# Fitting a nanobody to an AIG2-like protein from Crateriforma conspicua

A tyrosine on a short strand, close in sequence to an arginine and an aspartate, is the landmark of this site on the AIG2-like family protein from Crateriforma conspicua. The binder was a nanobody (VHH) of 115 residues.

Target sequence: MSIPESPNAVFVYGTLKKGQCRESCWPLQPESIQDASIRANLFDREDYPALGQGENTVVGQLWTFQDDDIDKVIHALDKVEGAEQPGSPDLYHRVIVEAYDDQGGSLGYAYTYMYANDPTEDGFQPMTPDASGKIEWVR

Starting nanobody: QVQLVESGGALVQPGGSLRLSCAASGFTSKPPFVRWYRQAPGKEREWVAGMFGHNGKTSYEDSVKGRFTISRDDARNTVYLQMNSLKPEDTAVYYCNVLSLEPYWGQGTQVTVSS

Predicted starting complex, target first:
């Protein structure tokens, strides 16, 4: 399976989600927002979460944009996530992940922001899956 | 309202020292990432130094490593940049940047290194 060089979607799992405190940071309106999941681990520190590699089902939102818009979107999100700034180390890395619907069907690939340091060294606590095996950060 | 106010910029001789301060207000929690940037006339703004808030790890641009030290006083909500062995090429407006829920920037403070 090939990974697209430039996805047109962003998977968000924390404060950037619709209904959360950084929703207003998006520079453009998406074409769609839908519930989605990725294979990862999620950690919490009360004020914001951290995504790490792993095999859990992490629930969030897939925000899809026009191809012409995605570069402006990730440019803006990179700044709020502390990613991809020339010379500076990352706070979060922008990476590409595969997103899934609630029945396990692929929704394609998306950018997401994965914590660049070890969350356990930084005071984050691992989140525990719910009864359906899913992890979701909600405030 | 979050505010960042830099101070401490001055005219100094080569080889001198200077400490910049960035007084922060309006933050509800310890910011996860604080940085110093600088911008010389006619150049793009460049990253100088950073400190991760949660583990205290610091990093520096190669040309300032060993000469500059970033630090933070949590009781005063102030970030510092200690600049030693200053060179004419360090002349710039210095900006503090605090990454919390979003990036915040100060107004800048002028450092001039000249005989």

That tyrosine is the target's Tyr48. Numbering runs sequentially along each chain and follows no antibody scheme. All structures and outcomes here were computed, and none was measured. Every replacement was in the nanobody, and each variant was compared with the parent, meaning the best design up to that point.

## 1. E102L

Glu102 in CDR3 only grazed the target's Cys25. Given E102L, the model expected improved binding, and this variant became the parent. Leu102 lightly touched both Cys25 and Val80, nonpolar neighbours that probably suited a leucine better than a charged carboxylate.

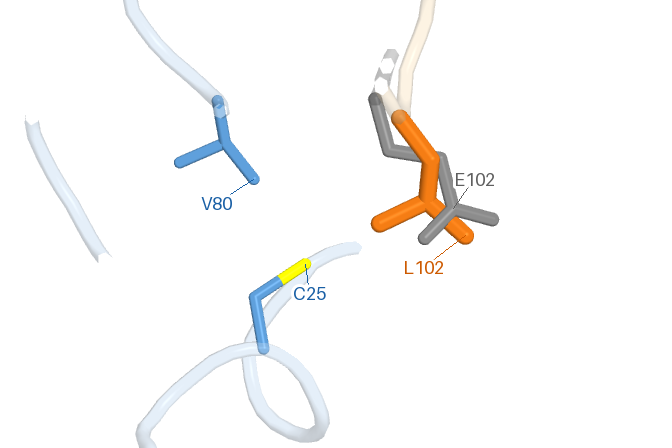
E102L beside target Cys25 and Val80, with the old side chain gray, the new one orange and target residues blue. Only one of the repeated predictions is pictured each time, with dashes for its possible hydrogen bonds; the text goes by what most predictions agree on, which may be fewer bonds.

## 2. S59R

Ser59 in CDR2 brushed the target's Pro89. With S59R in place, the nanobody was predicted to bind far worse, and the parent stayed. No reliable pose emerged, though a long, charged side chain may simply have been hard to fit against that loop.

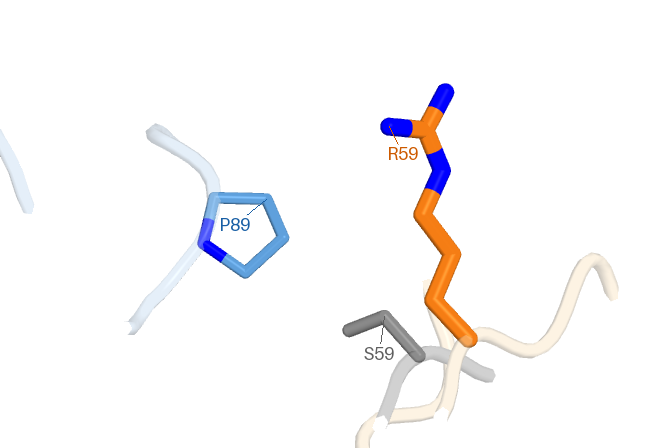
S59R near target Pro89.

## 3. P32R

Pro32 in CDR1 rested on the target's Tyr48 and Leu91. The thing to know about P32R is that it strengthened the predicted interaction, so it was carried forward.

Arg32 kept both contacts and hydrogen-bonded to the backbone of Val80, despite lying near the target's like-charged Arg22. The nanobody's Phe33 lost Leu91, and its His54 lost a hydrogen bond to Tyr48. The gain could have come from the new bond or from freeing the loop of a rigid proline.

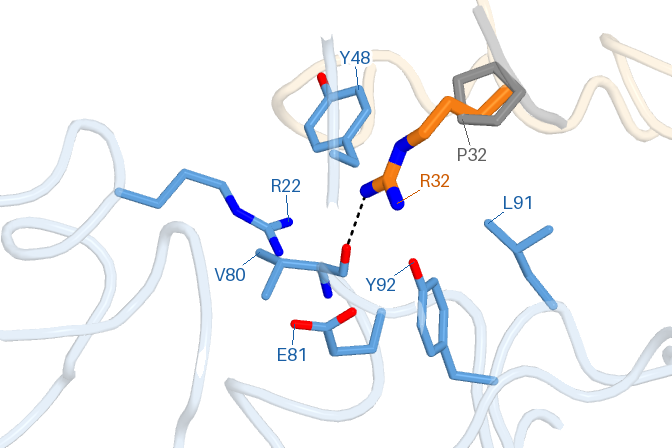
P32R among target Arg22, Tyr48, Val80 and Leu91.

## 4. R32G

This replacement removed the arginine that lay along the target's Tyr48 and Leu91 and bonded to Val80. The predicted call for R32G was roughly flat, and Arg32 stayed.

Gly32 hardly reached Tyr48 or Leu91. The nanobody's Phe33 regained Leu91, while its Pro103 lost Lys79. Since glycine did about as well, the earlier gain may have owed more to losing proline than to adding arginine.

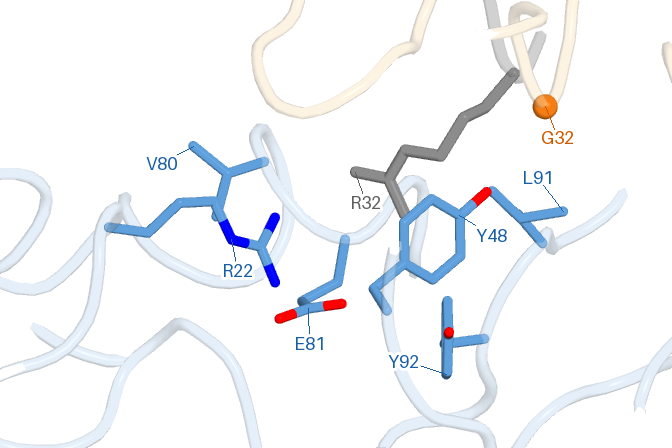
R32G with target Arg22, Tyr48, Val80 and Leu91.

## 5. R32S, L101F, P103F

Arg32 touched the target's Tyr48, Leu91 and Val80. In CDR3, Leu101 lay against Arg22 with a backbone hydrogen bond, and Pro103 sat on Lys79 and Val80. Given all three replacements, expected binding fell sharply, and they were dropped. The complex could not be placed with confidence. Two new rings may have crowded CDR3, but neither was tested alone.

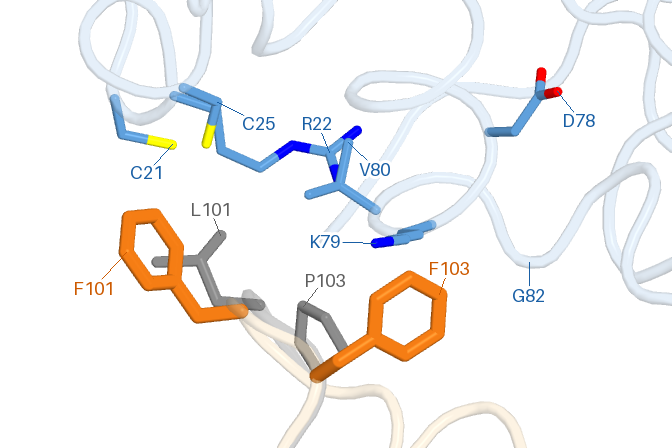
L101F and P103F overlaid on the parent's pose, near target Arg22, Lys79 and Val80.

## 6. R32H, F33I, R35L

Besides Arg32 and its contacts around the target's Tyr48, this variant changed Phe33, which leaned on Pro89, and Arg35, which hydrogen-bonded to Ser88. With these in place, modelled binding was much worse, and the parent was kept. Leucine could not supply the side-chain bond to Ser88, but without a dependable pose the cause remained open.

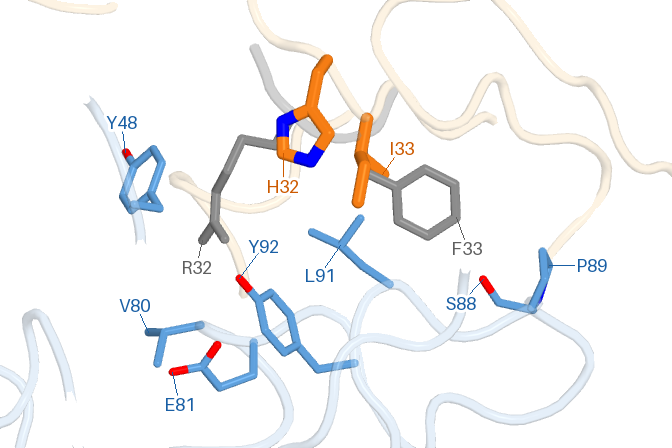
R32H and F33I overlaid on the parent's pose, near target Tyr48, Pro89 and Leu91.

## 7. S29L, H54K, P103Y

Ser29 in CDR1 skimmed the target's Tyr48, and Pro103 sat on Lys79 and Val80. His54 in CDR2 lay against Arg45 and Asp122, bonding to the latter's backbone. Together the replacements greatly weakened the predicted interaction and were discarded. No trustworthy pose resulted, although repulsion between Lys54 and the target's Arg45 was one possible contributor.

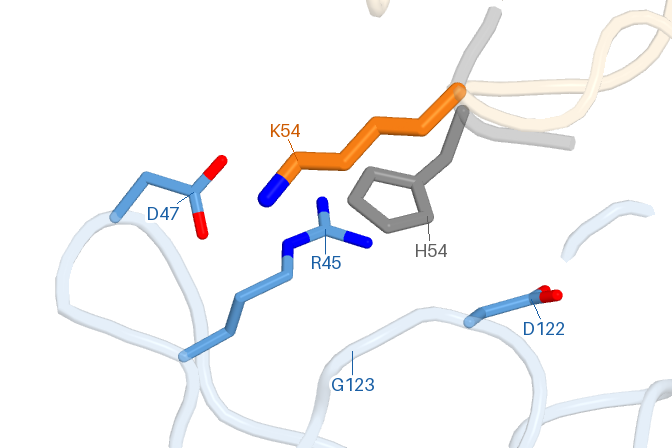
H54K overlaid on the parent's pose, near target Arg45, Asp47 and Asp122.

## 8. R32F, F52L, S100I

Arg32 lay along the target's Tyr48 and Leu91, Phe52 in CDR2 covered Pro89, Asp90 and Leu91, and Ser100 in CDR3 grazed Tyr48. The call for this trio was predicted binding far down, so nothing was kept. The pose was too uncertain to show which of these hydrophobic replacements fitted badly.

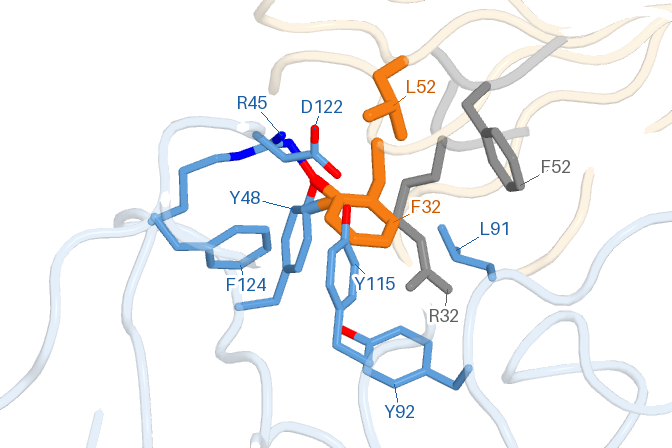
R32F and F52L with target Tyr48, Leu91 and Tyr115.

## 9. H54S, S59L, L99D

His54 contacted the target's Arg45 and Asp122, Ser59 now rested on Pro89, and Leu99 in CDR3 pressed against Val80. Given these replacements, the model expected greatly diminished binding, and the parent stood. No credible pose was found. Putting a carboxylate against Val80 was plausibly costly, though the other changes may have mattered too.

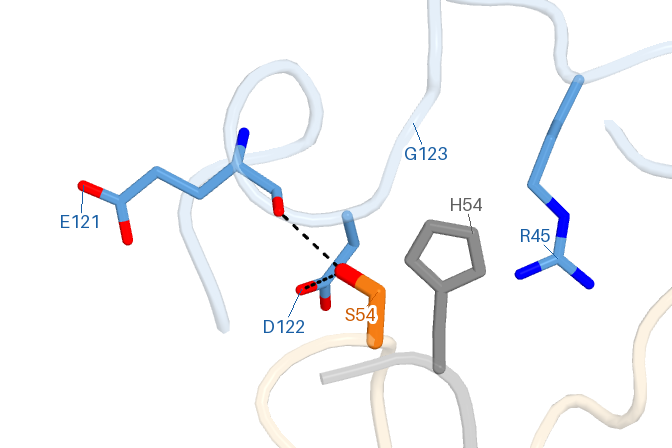
H54S near target Arg45, Glu121 and Asp122.

## 10. F52N, H54F, P103E

Phe52 covered the target's Pro89 to Leu91, His54 lay against Arg45 and Asp122, and Pro103 sat on Lys79 and Val80. With all three replaced, the nanobody was predicted to bind better, and this became the parent.

Phe54 nestled among Arg45, Tyr48, Leu91, Tyr115 and Phe124, with a backbone hydrogen bond to Arg45. Asn52 hydrogen-bonded to Tyr115, while Glu103 kept only faint contact with Lys79 and Val80. In CDR1, Lys30 gained backbone bonds to Asp47 and Tyr48, and Arg32 traded its Leu91 contact for a salt bridge with Glu81. Filling an aromatic pocket with a phenyl ring was an appealing explanation, but this variant did not isolate it.

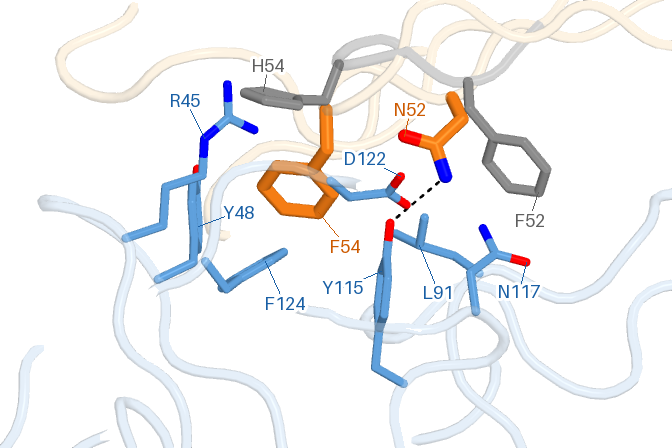
H54F and F52N among target Arg45, Tyr48, Leu91, Tyr115 and Phe124.

## 11. N55S

Asn55 in CDR2 lay against the target's Asp122 and hydrogen-bonded to it. N55S left the predicted interaction essentially alone and was not adopted. Ser55 kept the contact without the bond, and the nanobody's Lys30 lost its backbone bond to Asp47. Apparently neither bond contributed much.

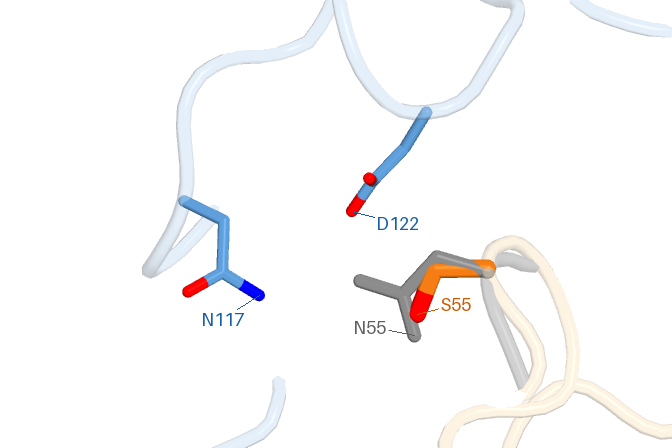
N55S beside target Asn117 and Asp122.

## 12. K30P, F33L, N55S

Lys30 made backbone bonds to the target's Asp47 and Tyr48, Phe33 rested on Leu91, and Asn55 bonded to Asp122. Here the predicted call was about level, so the parent stayed.

Pro30 settled against Asp47 and kept the Tyr48 bond. Leu33 held Leu91, which the nanobody's Arg32 also regained, while Ser55 scarcely touched Asp122. Gains and losses may have cancelled.

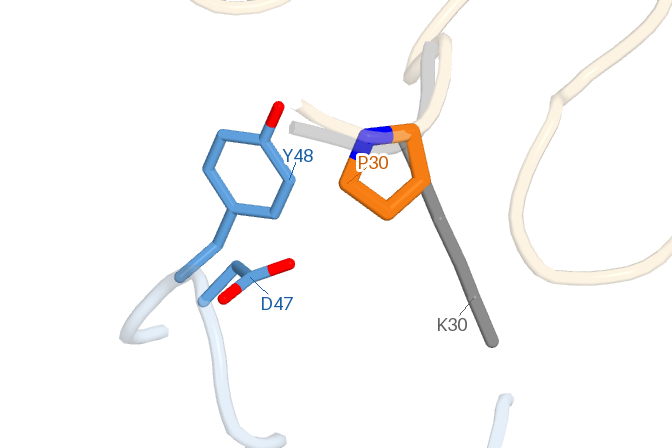
K30P against target Asp47 and Tyr48.

## 13. R32Y, F54V, S100W

Arg32 touched the target's Tyr48, bonded to Val80 and paired with Glu81. Phe54 filled the aromatic pocket, and Ser100 brushed Tyr48. Given these replacements, expected binding dropped steeply, and they were set aside. The pose was unreliable. Valine may have underfilled the pocket, or the added rings may have lacked room.

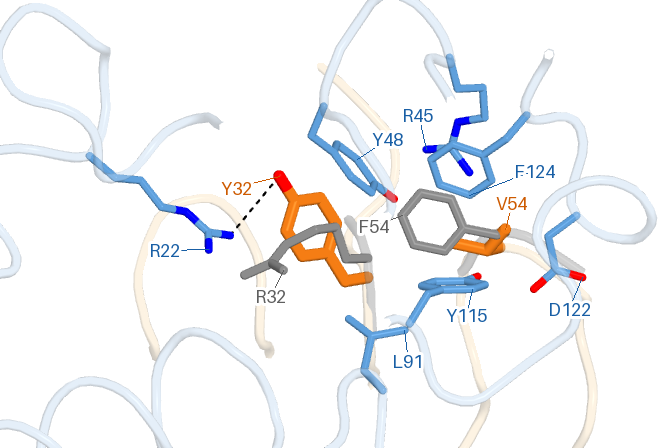
F54V and R32Y with target Arg22, Arg45, Tyr48, Tyr115 and Phe124.

## 14. F54L

Phe54 contacted the target's Arg45, Tyr48, Leu91, Tyr115 and Phe124. With F54L alone, the nanobody was predicted to bind worse, and phenylalanine stayed.

Leu54 still touched Arg45, Tyr115 and Phe124, but lost Tyr48, Leu91 and the backbone bond to Arg45. The nanobody's Arg32 regained Leu91, and its Lys30 lost the Asp47 bond. Hydrophobicity alone seemed insufficient: the pocket probably needed the reach and flat face of the ring.

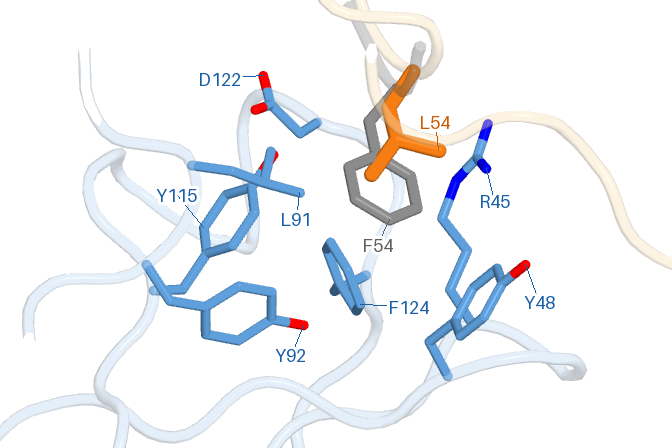
F54L among target Arg45, Tyr48, Leu91, Tyr115 and Phe124.

## 15. S29G, S59T, L99F

Ser29 grazed the target's Asp47 and Tyr48, Ser59 rested on Pro89, and Leu99 pressed against Val80. This combination severely weakened the modelled interaction and was not kept.

Gly29 had no stable contact, Thr59 stayed on Pro89, and Phe99 reached Lys79 as well as Val80. The nanobody's Leu101 lost its backbone bond to Arg22, so the larger ring may have displaced CDR3, though that was not isolated.

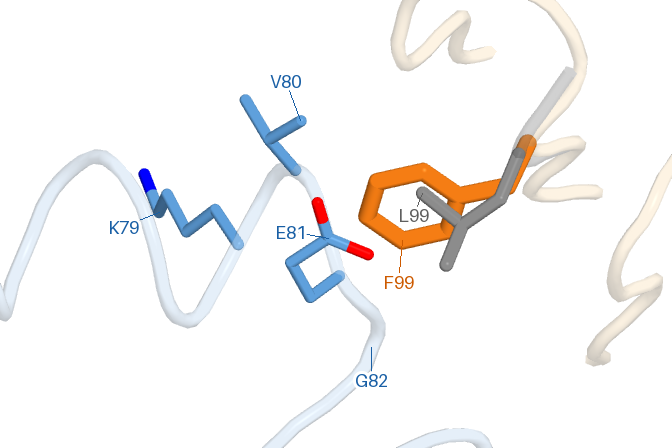
L99F beside target Lys79, Val80 and Glu81.

## 16. R35G, N55S, L101V

Arg35 now only skimmed the target's Gln85 and Ser88, and Asn55 bonded to Asp122. Leu101 touched Cys21, Arg22 and Tyr48, with a backbone bond to Arg22. The prediction for this set was a large fall in binding, leaving the parent in place.

Gly35 made no lasting contact, Ser55 stayed against Asp122, and Val101 retained only Arg22. Elsewhere in the nanobody, Lys30 lost its backbone bonds and Leu99 lost Val80, although framework Trp47 gained a bond to Ser88 and Arg32 regained Leu91. Since N55S alone had been neutral, R35G, L101V or both were the likelier cause.

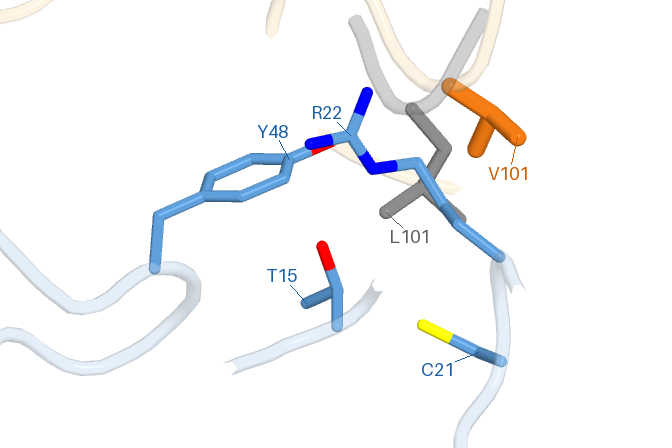
L101V near target Thr15, Cys21, Arg22 and Tyr48.

## 17. N52L, F54Y, L101F

Asn52 hydrogen-bonded to the target's Tyr115, Phe54 occupied the pocket, and Leu101 touched Cys21, Arg22 and Tyr48. Given these replacements, the model expected far poorer binding, and none was retained.

Leu52 lost the Tyr115 bond. Tyr54 lay against Arg45, Asp122 and Gly123, away from the pocket's aromatic residues, and Phe101 lost Tyr48 and the Arg22 bond. The nanobody's Lys30 also lost its backbone bonds. The pocket may have had no room for a hydroxyl, but the blame could not be apportioned.

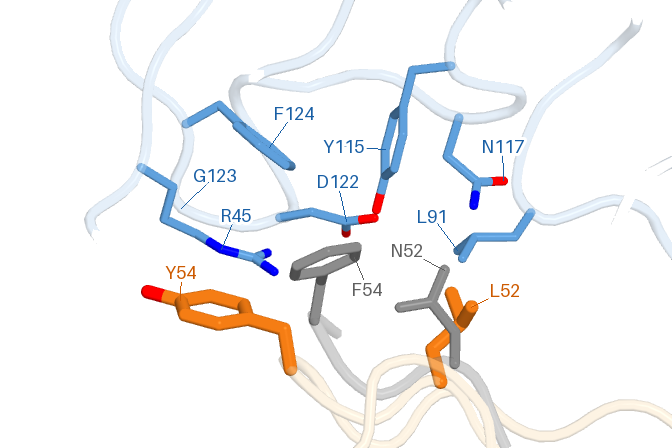
F54Y and N52L with target Arg45, Tyr115, Asp122 and Phe124.

## 18. K30P, F33L, G53V

Lys30 made backbone bonds to the target's Asp47 and Tyr48, Phe33 rested on Leu91, and Gly53 in CDR2 had no steady contact. With these replacements, predicted binding improved, and the variant became the parent.

Pro30 lay against Asp47 and Tyr48 and kept the Tyr48 bond. Leu33 and Arg32 both touched Leu91, and the nanobody's Leu101 gained Thr15. Val53 still made no steady contact. Variant 12 had shared K30P and F33L without a gain, so Val53 may have helped by shaping CDR2, though retaining Asn55 was another difference.

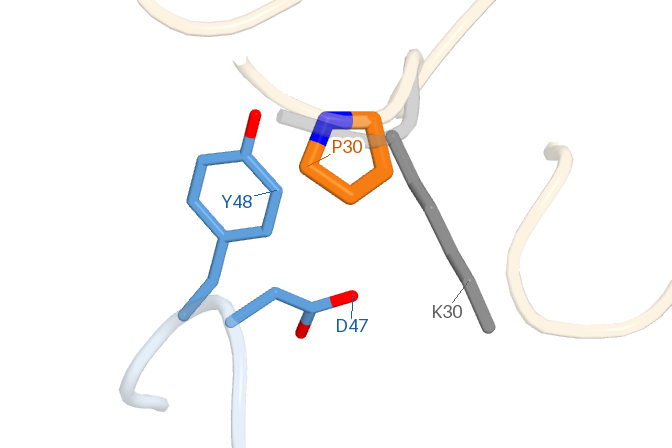
K30P beside target Asp47 and Tyr48.

## What the predictions favor

Variant 18 was the best overall, with a confidently modelled interface and far better predicted binding than the start. It carried K30P, P32R, F33L, F52N, G53V, H54F, E102L and P103E.

Final nanobody: QVQLVESGGALVQPGGSLRLSCAASGFTSPPRLVRWYRQAPGKEREWVAGMNVFNGKTSYEDSVKGRFTISRDDARNTVYLQMNSLKPEDTAVYYCNVLSLLEYWGQGTQVTVSS

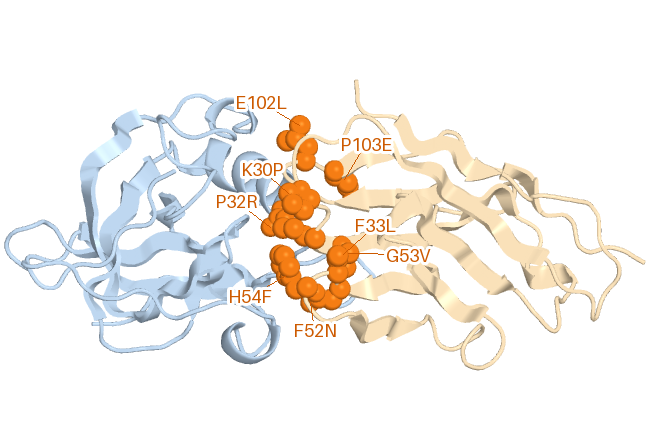
The final complex, with the target pale blue, the nanobody pale orange and side chains that differ from the start as orange spheres.

The predictions favored phenylalanine at nanobody position 54, in the target pocket formed by Arg45, Tyr48, Leu91, Tyr115 and Phe124, with a polar Asn52 alongside to bond to Tyr115. The target's Tyr48 was the hub, also contacted by the nanobody's Pro30, Arg32 and Leu101. At position 32, arginine beat proline, though glycine did about as well when tried. Position 55 accepted asparagine or serine.

In CDR3, the favored design used leucines: Leu99 on the target's Val80, Leu101 on Thr15, Cys21, Arg22 and Tyr48, and Leu102 on Cys25. Leu33 covered the target's Leu91, while Trp47 and a small Ser59 met the target loop around Pro89.

The clearest things to avoid were arginine at 59, leucine at 54 and a return to glutamate at 102. Every variant that added an aromatic ring to CDR3 or replaced Arg35 also had much poorer predicted binding, but those changes always came with others, so they remain cautions only.